Side-chain replacements in a nanobody modelled against the toxin RelE

The starting design is a 113-residue nanobody (VHH) that sits against the N-terminal portion of its target, the addiction module toxin RelE from Hyphomicrobiales. Every structure here is modelled and every verdict on binding is a prediction from those models, with nothing measured. Residues are numbered sequentially along each chain, without an antibody numbering scheme.

Target sequence: MPRLVLSRQAARFLEALPTKQARQIAEKIAALAENPDAPASEPLRGYAPMRRLKAGEFRIVFVVEQDVLEIRLIGKRNDDEIYKALARALRK

Starting binder: EVQLVESGGGVVQPGGSLRLSCVASRIITDGSVSAWYRQTPGNQRDWLATIVGEILMNYADSVKGRFTVSRDNAKNTVYLQMNSLRPEDTALYYCRDEINGYWGQGTLVTVSS

A model of the two together, with the target as the first chain:
């Protein structure tokens, strides 16, 4: 079982959601932690090794390395908003 | 800044139980991420459990089914309930604020016959 790590953005996103929606996302994260390689996810184009997973109307951007599952971003299904959020998070 | 203070450690026989507490100086919210680690002499700290808000708990395989992480946001406290303790669980136990990277001072757990 990999160690679960959330970015500040991911943690704050979950905090802001109604409990039911937050639990929907939490269930997807739990399943991902049980089987990081098994869930239907896809590479996040231009941001390897990051991957993207669907959770209803939400998208989860994550990385799995050496027994760590890092949830990098959580956002709504609009791909442009996810990429904009990722660019802001990576800007130095 | 967050100060974390662990408590509840002590000496217990194999098969026994202990509950550790981690009190934070800052209000813990549903979005907060806390974790428990332990360390034996000469080794790195080993991750044990993570809790995200009150909705998501994740455990290392070595403690899954025996340890339970929980939190009480009203008390700014994260708990680690340890059951079916074994001599190999003897260690210094730390809580950590995973978002901000702060560690507590640790609380010692000794499991011996």
């Amino acid at each position: 079982m990999p160690r679960l790590v959330l970015s500040r953005q991911a943690a704050r996103f979950l905090e802001a959601l109604p409990t039911k929606q937050a639990r929907q996302i939490a269930e997807k994260i739990a399943a991902l932690a049980e089987n990081p390689d098994a869930p239907a996810s896809e590479p996040l184009r231009g941001y390897a090794p990051m991957r993207r997973l669907k959770a209803g109307e939400f998208r989860i951007v994550f990385v799995v390395e050496q027994d760590v599952l890092e949830i990098r971003l959580i956002g709504k299904r609009n791909d442009d908003e996810i990429y904009k959020a990722l660019a802001r998070a990576l800007r130095k | 800044e967050v100060q974390l203070v662990e408590s509840g450690g002590g000496v217990v026989q194999p098969g026994g139980s202990l509950r550790l507490s981690c009190v934070a100086s800052r209000i813990i919210t549903d979005g907060s991420v806390s974790a428990w680690y332990r360390q034996t002499p000469g080794n790195q700290r080993d991750w044990l459990a993570t809790i995200v808000g009150e909705i998501l708990m994740n455990y290392a395989d070595s403690v899954k089914g025996r340890f339970t992480v929980s939190r009480d946001n009203a008390k700014n406290t994260v708990y680690l309930q340890m059951n079916s303790l074994r001599p190999e669980d003897t260690a210094l136990y730390y809580c950590r604020d995973e978002i901000n990277g702060y560690w507590g001072q640790g609380t010692l757990v000794t499991v011996s016959s």

The target presents a short strand, Arg3 to Leu6, followed by helical stretches from Arg8 to Glu15 and from Thr19 to Glu34. The binder's CDR2 spans the strand and the later helix: Val52 rests on target Leu6, Ile55 on Ala22 and Ala26, and Leu56 on Leu4 and Ile29, while Asn58 lies against Leu4 and hydrogen-bonds to the Pro2 backbone. In the framework, Trp47 covers target Pro2 and Arg3, Asp61 and Lys64 meet Met1, and Lys64 forms a salt bridge with Glu34. Ile99 and Asn100 of CDR3 engage target Arg8. Each mutant is built on, and compared with, the best design so far, called the incumbent.

1. Following D30N, the complex shows improved predicted binding. Binder Asp30, in CDR1, has no lasting contact with the target, whereas Asn30 grazes target Glu15, and binder Ile99 gains contact with Ala11. The amide has nearly the shape of the carboxylate without its charge, so the gain plausibly reflects less repulsion near Glu15. D30N is carried forward.

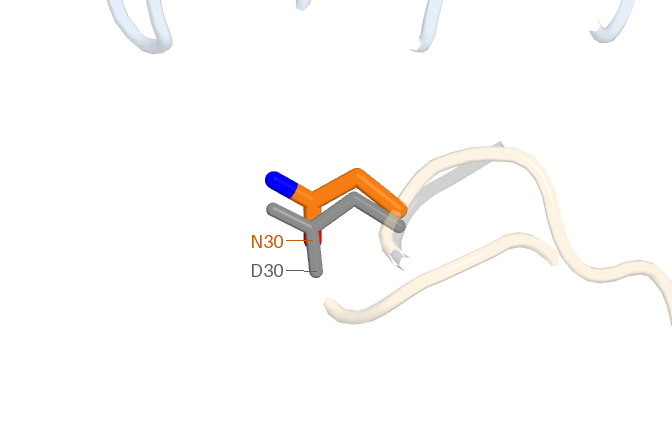
The D30N site, with no target residue near enough to draw; close-ups show the old side chain in gray, the new one in orange and target residues in blue. These views use one predicted model apiece and draw its polar contacts as dashes; the text follows the consensus of the predictions, so the two can differ.

2. The mutant combining G31E and E98Y is predicted to bind far less tightly than the incumbent. Binder Gly31 in CDR1 lightly touches target Ala11 and Glu15, and Glu98 in CDR3 brushes Arg3. The mutant has no reliable pose from which to read new contacts. An acid near Glu15 could be unfavorable, as could a large ring at 98, but the effects cannot be separated. Both are discarded.

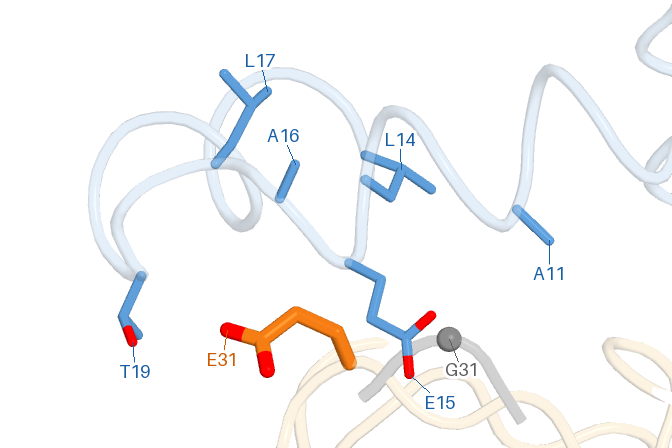
G31E beside target Ala11, Leu14, Glu15 and Thr19.

3. With T29S in place, the binder is expected to hold the target about as before. Binder Thr29, in CDR1, both hydrogen-bonds to target Glu15 and leans against it. Serine keeps the hydroxyl and its bond while giving up the other contact, which suggests that the methyl group contributes little. The incumbent retains Thr29.

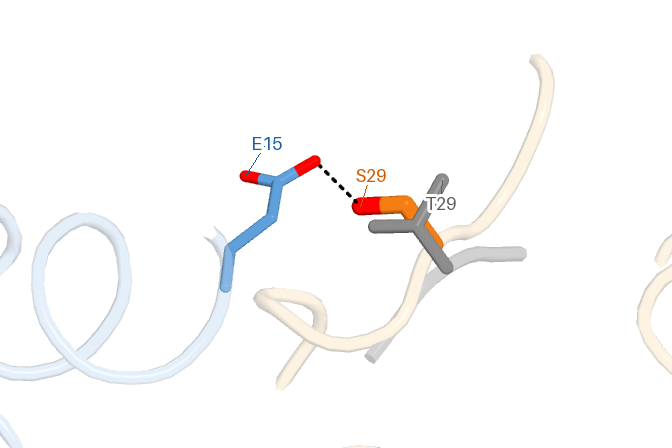
T29S with target Glu15.

4. Relative to the incumbent, E98Q seems in the model to favor complex formation. Binder Glu98 only skims target Arg3, but Gln98 settles against Val5 and hydrogen-bonds to the backbone of Leu6. A neutral amide can donate a hydrogen bond, as a carboxylate cannot, and is less costly to bury beside valine. Those properties probably outweigh any attraction between the old acid and Arg3. E98Q joins the incumbent.

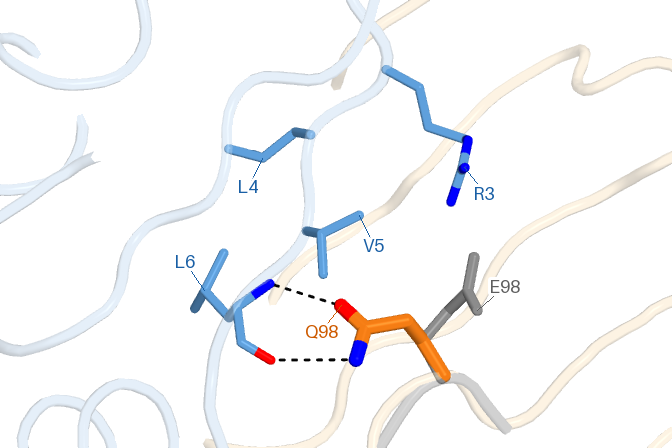
E98Q along the target strand from Arg3 to Leu6.

5. The E54Q mutant shows essentially unchanged predicted binding. Binder Glu54, in CDR2, makes only glancing contact with target Arg23, and Gln54 makes no steady contact at all. The same acid-to-amide change that helps at 30 and 98 apparently finds nothing to gain on the fringe of the interface. Glu54 stays.

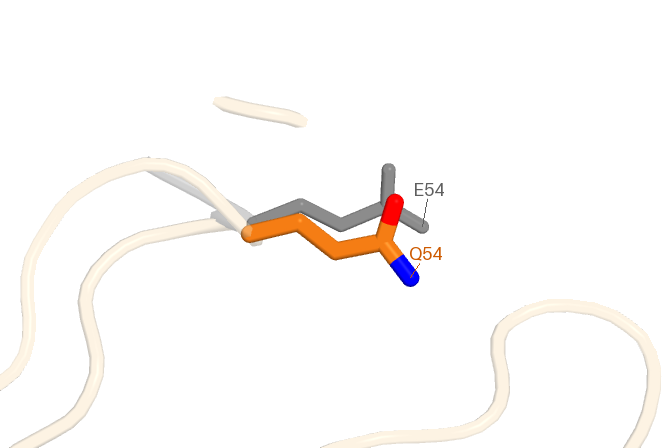
E54Q, with no target residue close enough to be drawn.

6. Together, I55V and Q98E impair computed binding. In the incumbent, binder Ile55 covers target Ala22, Arg23 and Ala26, and the shorter valine no longer reaches Ala22. Glu98 surrenders the contacts with Val5 and the Leu6 backbone, returning to a faint touch on Arg3, and binder Asp61 stops resting against Met1. Undoing the gain of mutant 4 could explain the loss by itself, so the cost of valine is uncertain. Neither is kept.

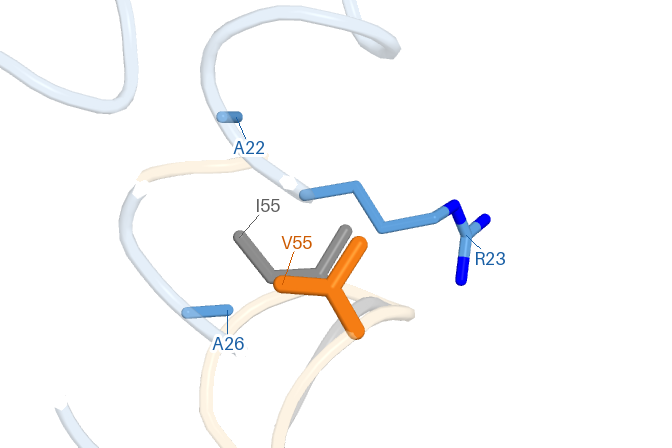
I55V facing target Ala22, Arg23 and Ala26.

7. Following G53L and I55F, both in CDR2, the modelled complex shows improved binding. Binder Gly53 has no steady partner, whereas Leu53 lies against target Glu15. Phe55 covers the same Ala22, Arg23 and Ala26 as isoleucine, and a broad ring should suit a helix face made of small alanines and the aliphatic stem of an arginine. In CDR1, Thr29 loses its hydrogen bond to Glu15, while Ser32 moves against that residue and bonds to it through both backbone and side chain. The credit cannot be divided between the replacements, and both are carried forward.

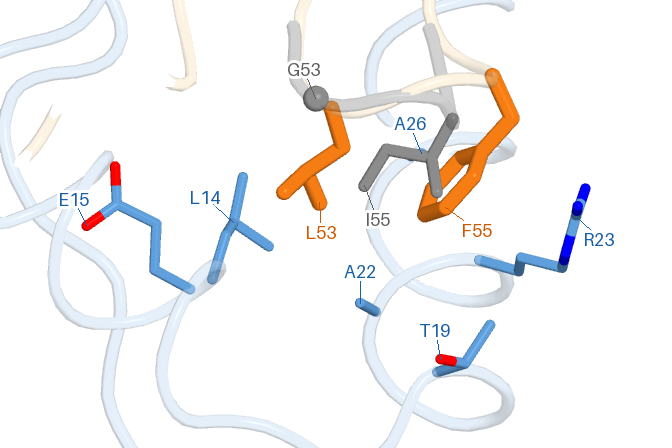
I55F and G53L among target Leu14, Glu15, Ala22, Arg23 and Ala26.

8. The N30G mutant is predicted to bind about as tightly as the incumbent. Binder Asn30 by now hydrogen-bonds to target Glu15, which glycine merely grazes. That bond therefore seems dispensable, consistent with the idea that D30N helps mainly by removing a charge. Asn30 remains.

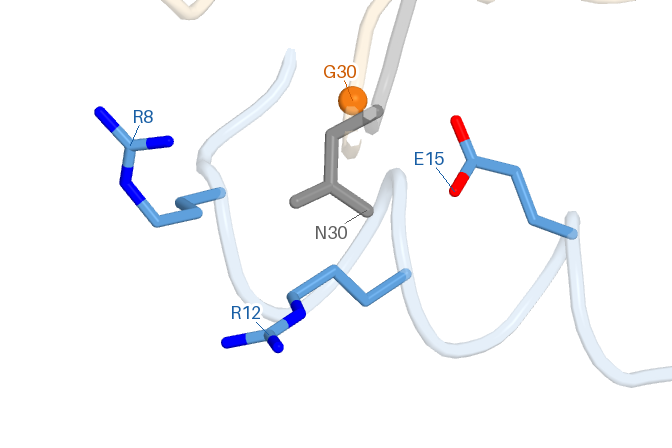
N30G near target Arg8, Arg12 and Glu15.

9. Once L53F is introduced, the binder is expected to hold the target more loosely. Phenylalanine preserves leucine's contact with target Glu15 and adds Leu14, but the backbone of binder Ser32 loses its hydrogen bond to Glu15. The ring may disturb this neighboring polar arrangement by more than its added contact repays. Leu53 is retained.

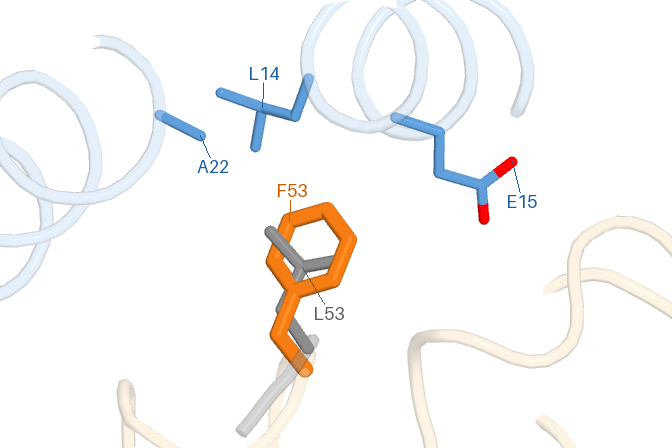
L53F with target Leu14, Glu15 and Ala22.

10. Relative to the incumbent, F55E seems to disfavor complex formation in the model. Binder Glu55 forms a salt bridge with target Arg23 but abandons the ring's coverage of Ala22, Arg23 and Ala26. An ion pair competing with water is probably poor compensation for burying that nonpolar surface. Phe55 stays.

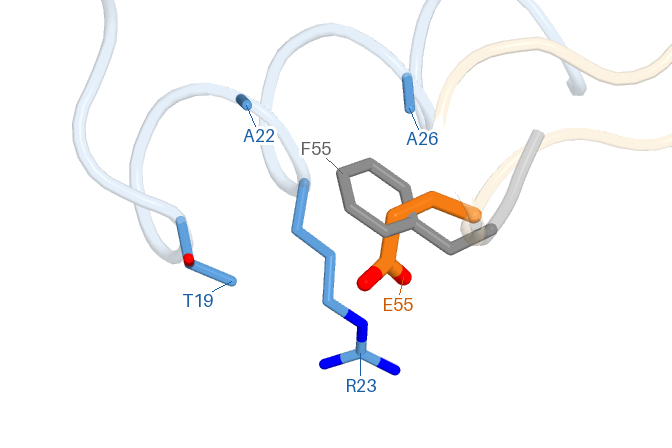
F55E against target Thr19, Ala22, Arg23 and Ala26.

11. The mutant carrying G31V and L56Y shows greatly reduced predicted binding. Binder Gly31 just reaches target Glu15, while Leu56 nestles among Leu4, Ala26, Ile29 and Ala30, where strand meets helix. The model cannot place the mutant with confidence. Tyrosine may be too large or polar for that hollow, or the CDR1 loop may need the flexibility of glycine, but neither explanation is isolated. The incumbent stands.

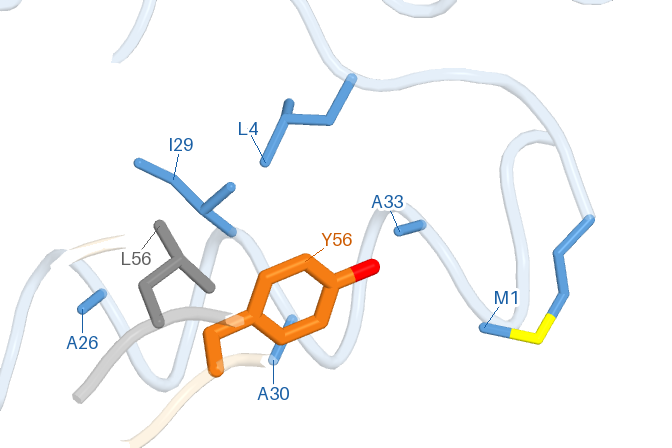
L56Y surrounded by target Leu4, Ala26, Ile29, Ala30 and Ala33.

12. N58Y severely impairs computed binding. Binder Asn58 lies against target Leu4 and hydrogen-bonds to the backbones of Pro2 and Leu4. Tyrosine spreads across Met1, Pro2, Arg3, Leu4 and Ala33 and still bonds to Pro2, but the bond to Leu4 disappears. Binder Trp47 also loses Pro2, and Leu56 loses Leu4. The ring appears to win its contacts by displacing its neighbors, whereas the compact amide fits the exposed strand backbone. Asn58 is kept.

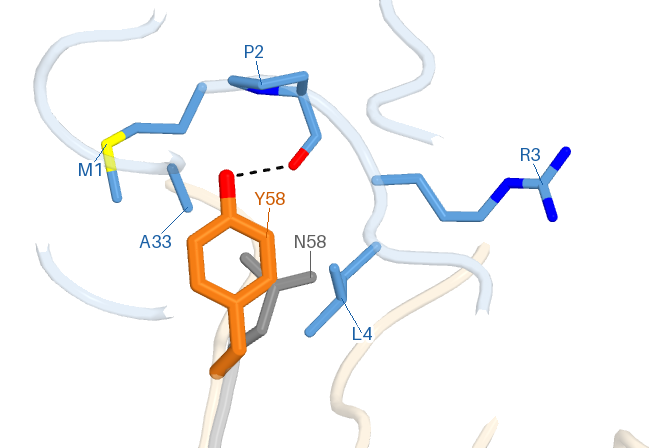
N58Y beside target Met1 to Leu4 and Ala33.

13. Following F55Y and N58F, the complex shows sharply impaired predicted binding. Binder Tyr55 leaves target Ala22 and Ala26 to lie on Thr19 and Arg23. Phe58 reaches Leu4, Ile29, Ala30 and Ala33, but its ring cannot supply the hydrogen bonds of asparagine. Binder Ser32 loses its bonds to Glu15, and Val52 parts from Leu6. The result agrees with mutant 12 in disfavoring a ring at 58, although Tyr55 may contribute. Neither is adopted.

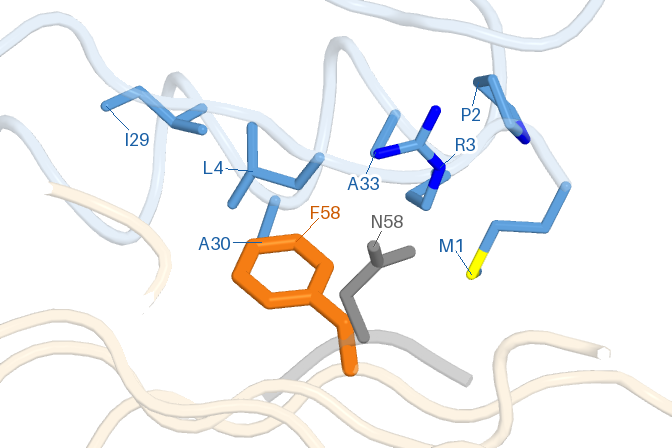
N58F with target Pro2, Leu4, Ile29, Ala30 and Ala33.

14. The L53Y mutant is predicted to bind much less tightly than the incumbent. Instead of lying against target Glu15, binder Tyr53 contacts Leu14 and hydrogen-bonds to the Glu15 backbone. Binder Thr29 regains its bond to Glu15, but Ser32 loses hold of that residue entirely, and binder Arg96 comes near the like-charged target Arg3. This wider disturbance may explain why tyrosine fares worse than phenylalanine. Leu53 remains.

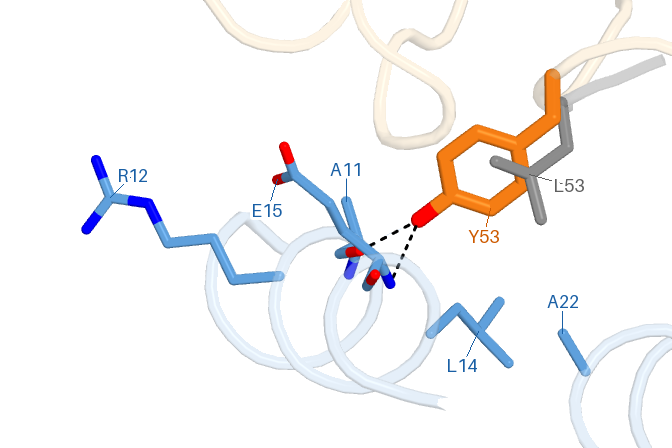
L53Y near target Ala11, Leu14, Glu15 and Ala22.

15. With Y59D and Q98W in place, the binder is expected to hold the target far more loosely. Binder Tyr59, in CDR2, only brushes target Met1, while Gln98 engages Val5 and the Leu6 backbone. No trustworthy pose emerges for the mutant. Tryptophan may not fit where the slender amide does, but an acid at 59 could also be responsible. Both are set aside.

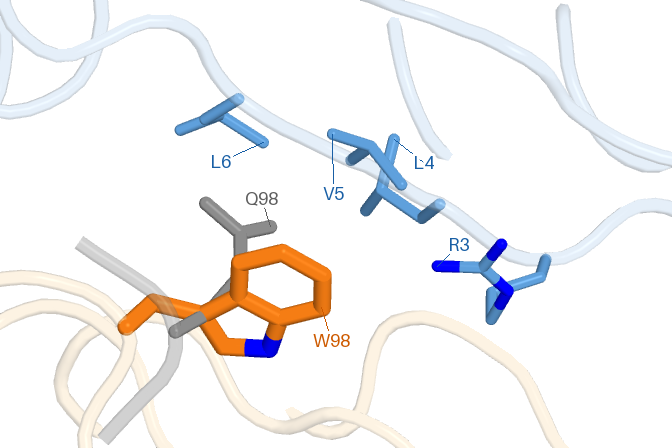
Q98W laid onto the earlier design's pose, beside target Arg3 to Leu6.

16. Relative to the incumbent, L53I with F55M seems to disfavor the modelled complex. Binder Ile53 turns from target Glu15 toward Ala22 and Arg23, while Met55 keeps Arg23 and reaches Glu27 but leaves both alanines. In CDR1, Thr29 returns to Glu15 and Asn30 bonds to Thr19, yet Ser32 loses all contact with Glu15. The new contacts apparently fail to replace the old, though neither replacement can be blamed alone. The incumbent is unchanged.

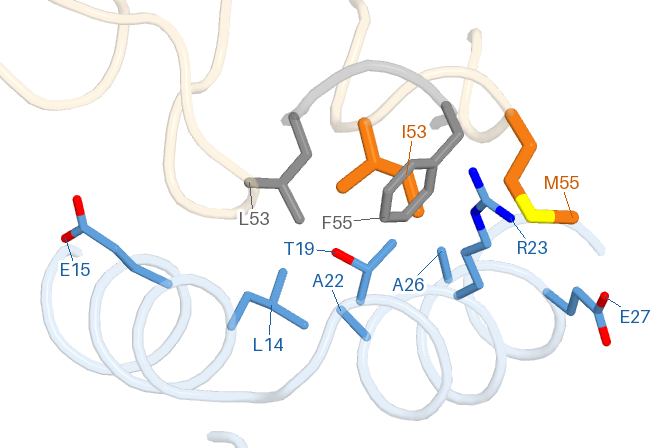
F55M and L53I with target Glu15, Ala22, Arg23, Ala26 and Glu27.

17. The L53V mutant shows reduced predicted binding. Binder Val53 leaves target Glu15 and only skims Ala22 and Ala26, and Ser32 again detaches from Glu15. Every mutant that replaces Leu53, whether with a ring or a β-branched side chain, loses the Ser32 backbone bond. Leucine's particular length and branching may thus support that arrangement, and it is retained.

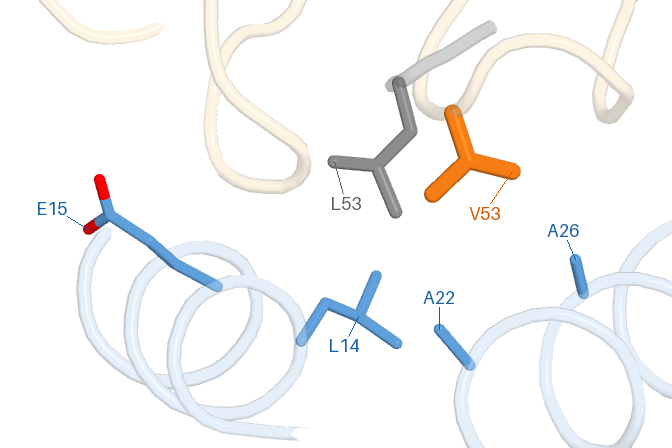
L53V between target Leu14, Glu15, Ala22 and Ala26.

18. Combined, N30I and L56T greatly impair computed binding. Binder Ile30 gives up the hydrogen bond to target Glu15 and finds no other partner. Thr56 bonds to the Ala26 backbone and still touches Ala30, but no longer reaches Leu4 or Ile29, while binder Phe55 picks up Thr19. Since mutant 8 loses the bond at 30 with little effect, the underfilled hollow at 56 is the likelier cause, although a cost from isoleucine cannot be excluded. Neither is kept.

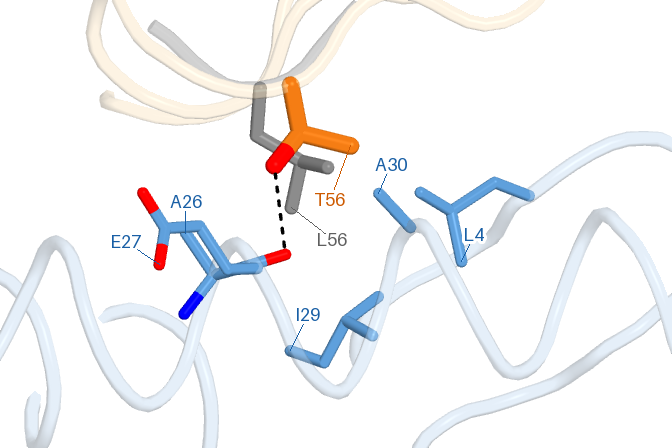
L56T with target Leu4, Ala26, Ile29 and Ala30.

19. Following F55M and L56F, the complex shows strongly impaired predicted binding. Binder Met55 retains only target Arg23. Phe56 touches Leu4 and Ala30 but loses Ala26 and Ile29, and binder Ser32 comes away from Glu15. Both new side chains are hydrophobic, which suggests that shape matters here as well as polarity, though their shares of the loss are unknown. Both are discarded.

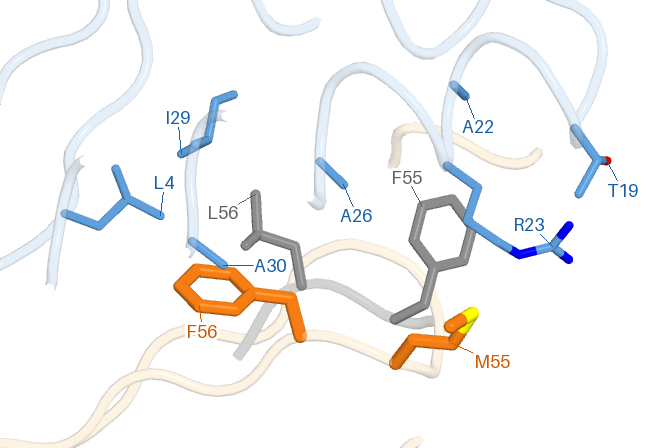
L56F and F55M against target Leu4, Ala22, Arg23, Ala26, Ile29 and Ala30.

The best design overall is mutant 7, which carries D30N, G53L, I55F and E98Q. It is predicted to bind far better than the starting design, and its interface is modelled with confidence.

Final binder: EVQLVESGGGVVQPGGSLRLSCVASRIITNGSVSAWYRQTPGNQRDWLATIVLEFLMNYADSVKGRFTVSRDNAKNTVYLQMNSLRPEDTALYYCRDQINGYWGQGTLVTVSS

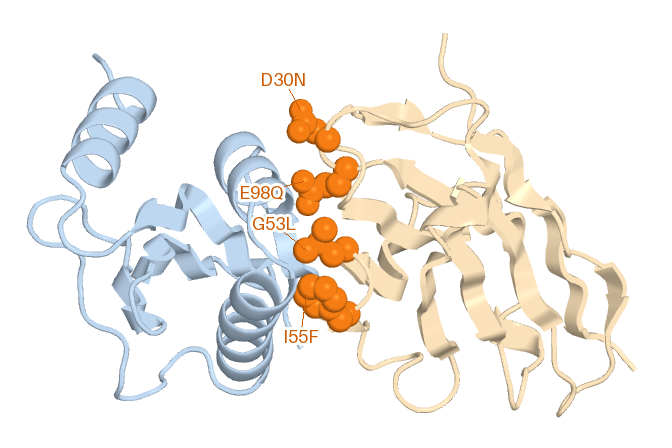
The whole final complex, with the target in pale blue, the binder in pale orange and side chains that differ from the start as orange spheres.

On this target, the predictions favor a fitted nonpolar center in CDR2: leucine at binder position 56 among target Leu4, Ala26, Ile29 and Ala30, and phenylalanine at 55 over Ala22, Arg23 and Ala26. Along the target strand they favor neutral amides that bond to backbone, with Asn58 at Pro2 and Leu4, and Gln98 at Leu6. Around target Glu15 they favor leucine at 53, the hydrogen bonds of binder Ser32, and an uncharged residue at 30. Binder Val33 and Val52 on Leu6, Trp47, Asp61 and Lys64 around the N-terminus and Glu34, and Ile99 and Asn100 at Arg8 complete the interface, although their preferences are untested. Positions 29, 30 and 54 tolerate the modest changes to serine, glycine and glutamine, respectively.

The predictions weigh against acids at 30, 55 and 98, rings at 53 and 58, and valine at 53. Replacing Gly31 or Leu56, or placing a ring at 98, also looks unfavorable, although that evidence comes only from paired replacements. Throughout, a new salt bridge or a broader contact tends not to help predicted binding when it costs the close fit and backbone hydrogen bonds already in place.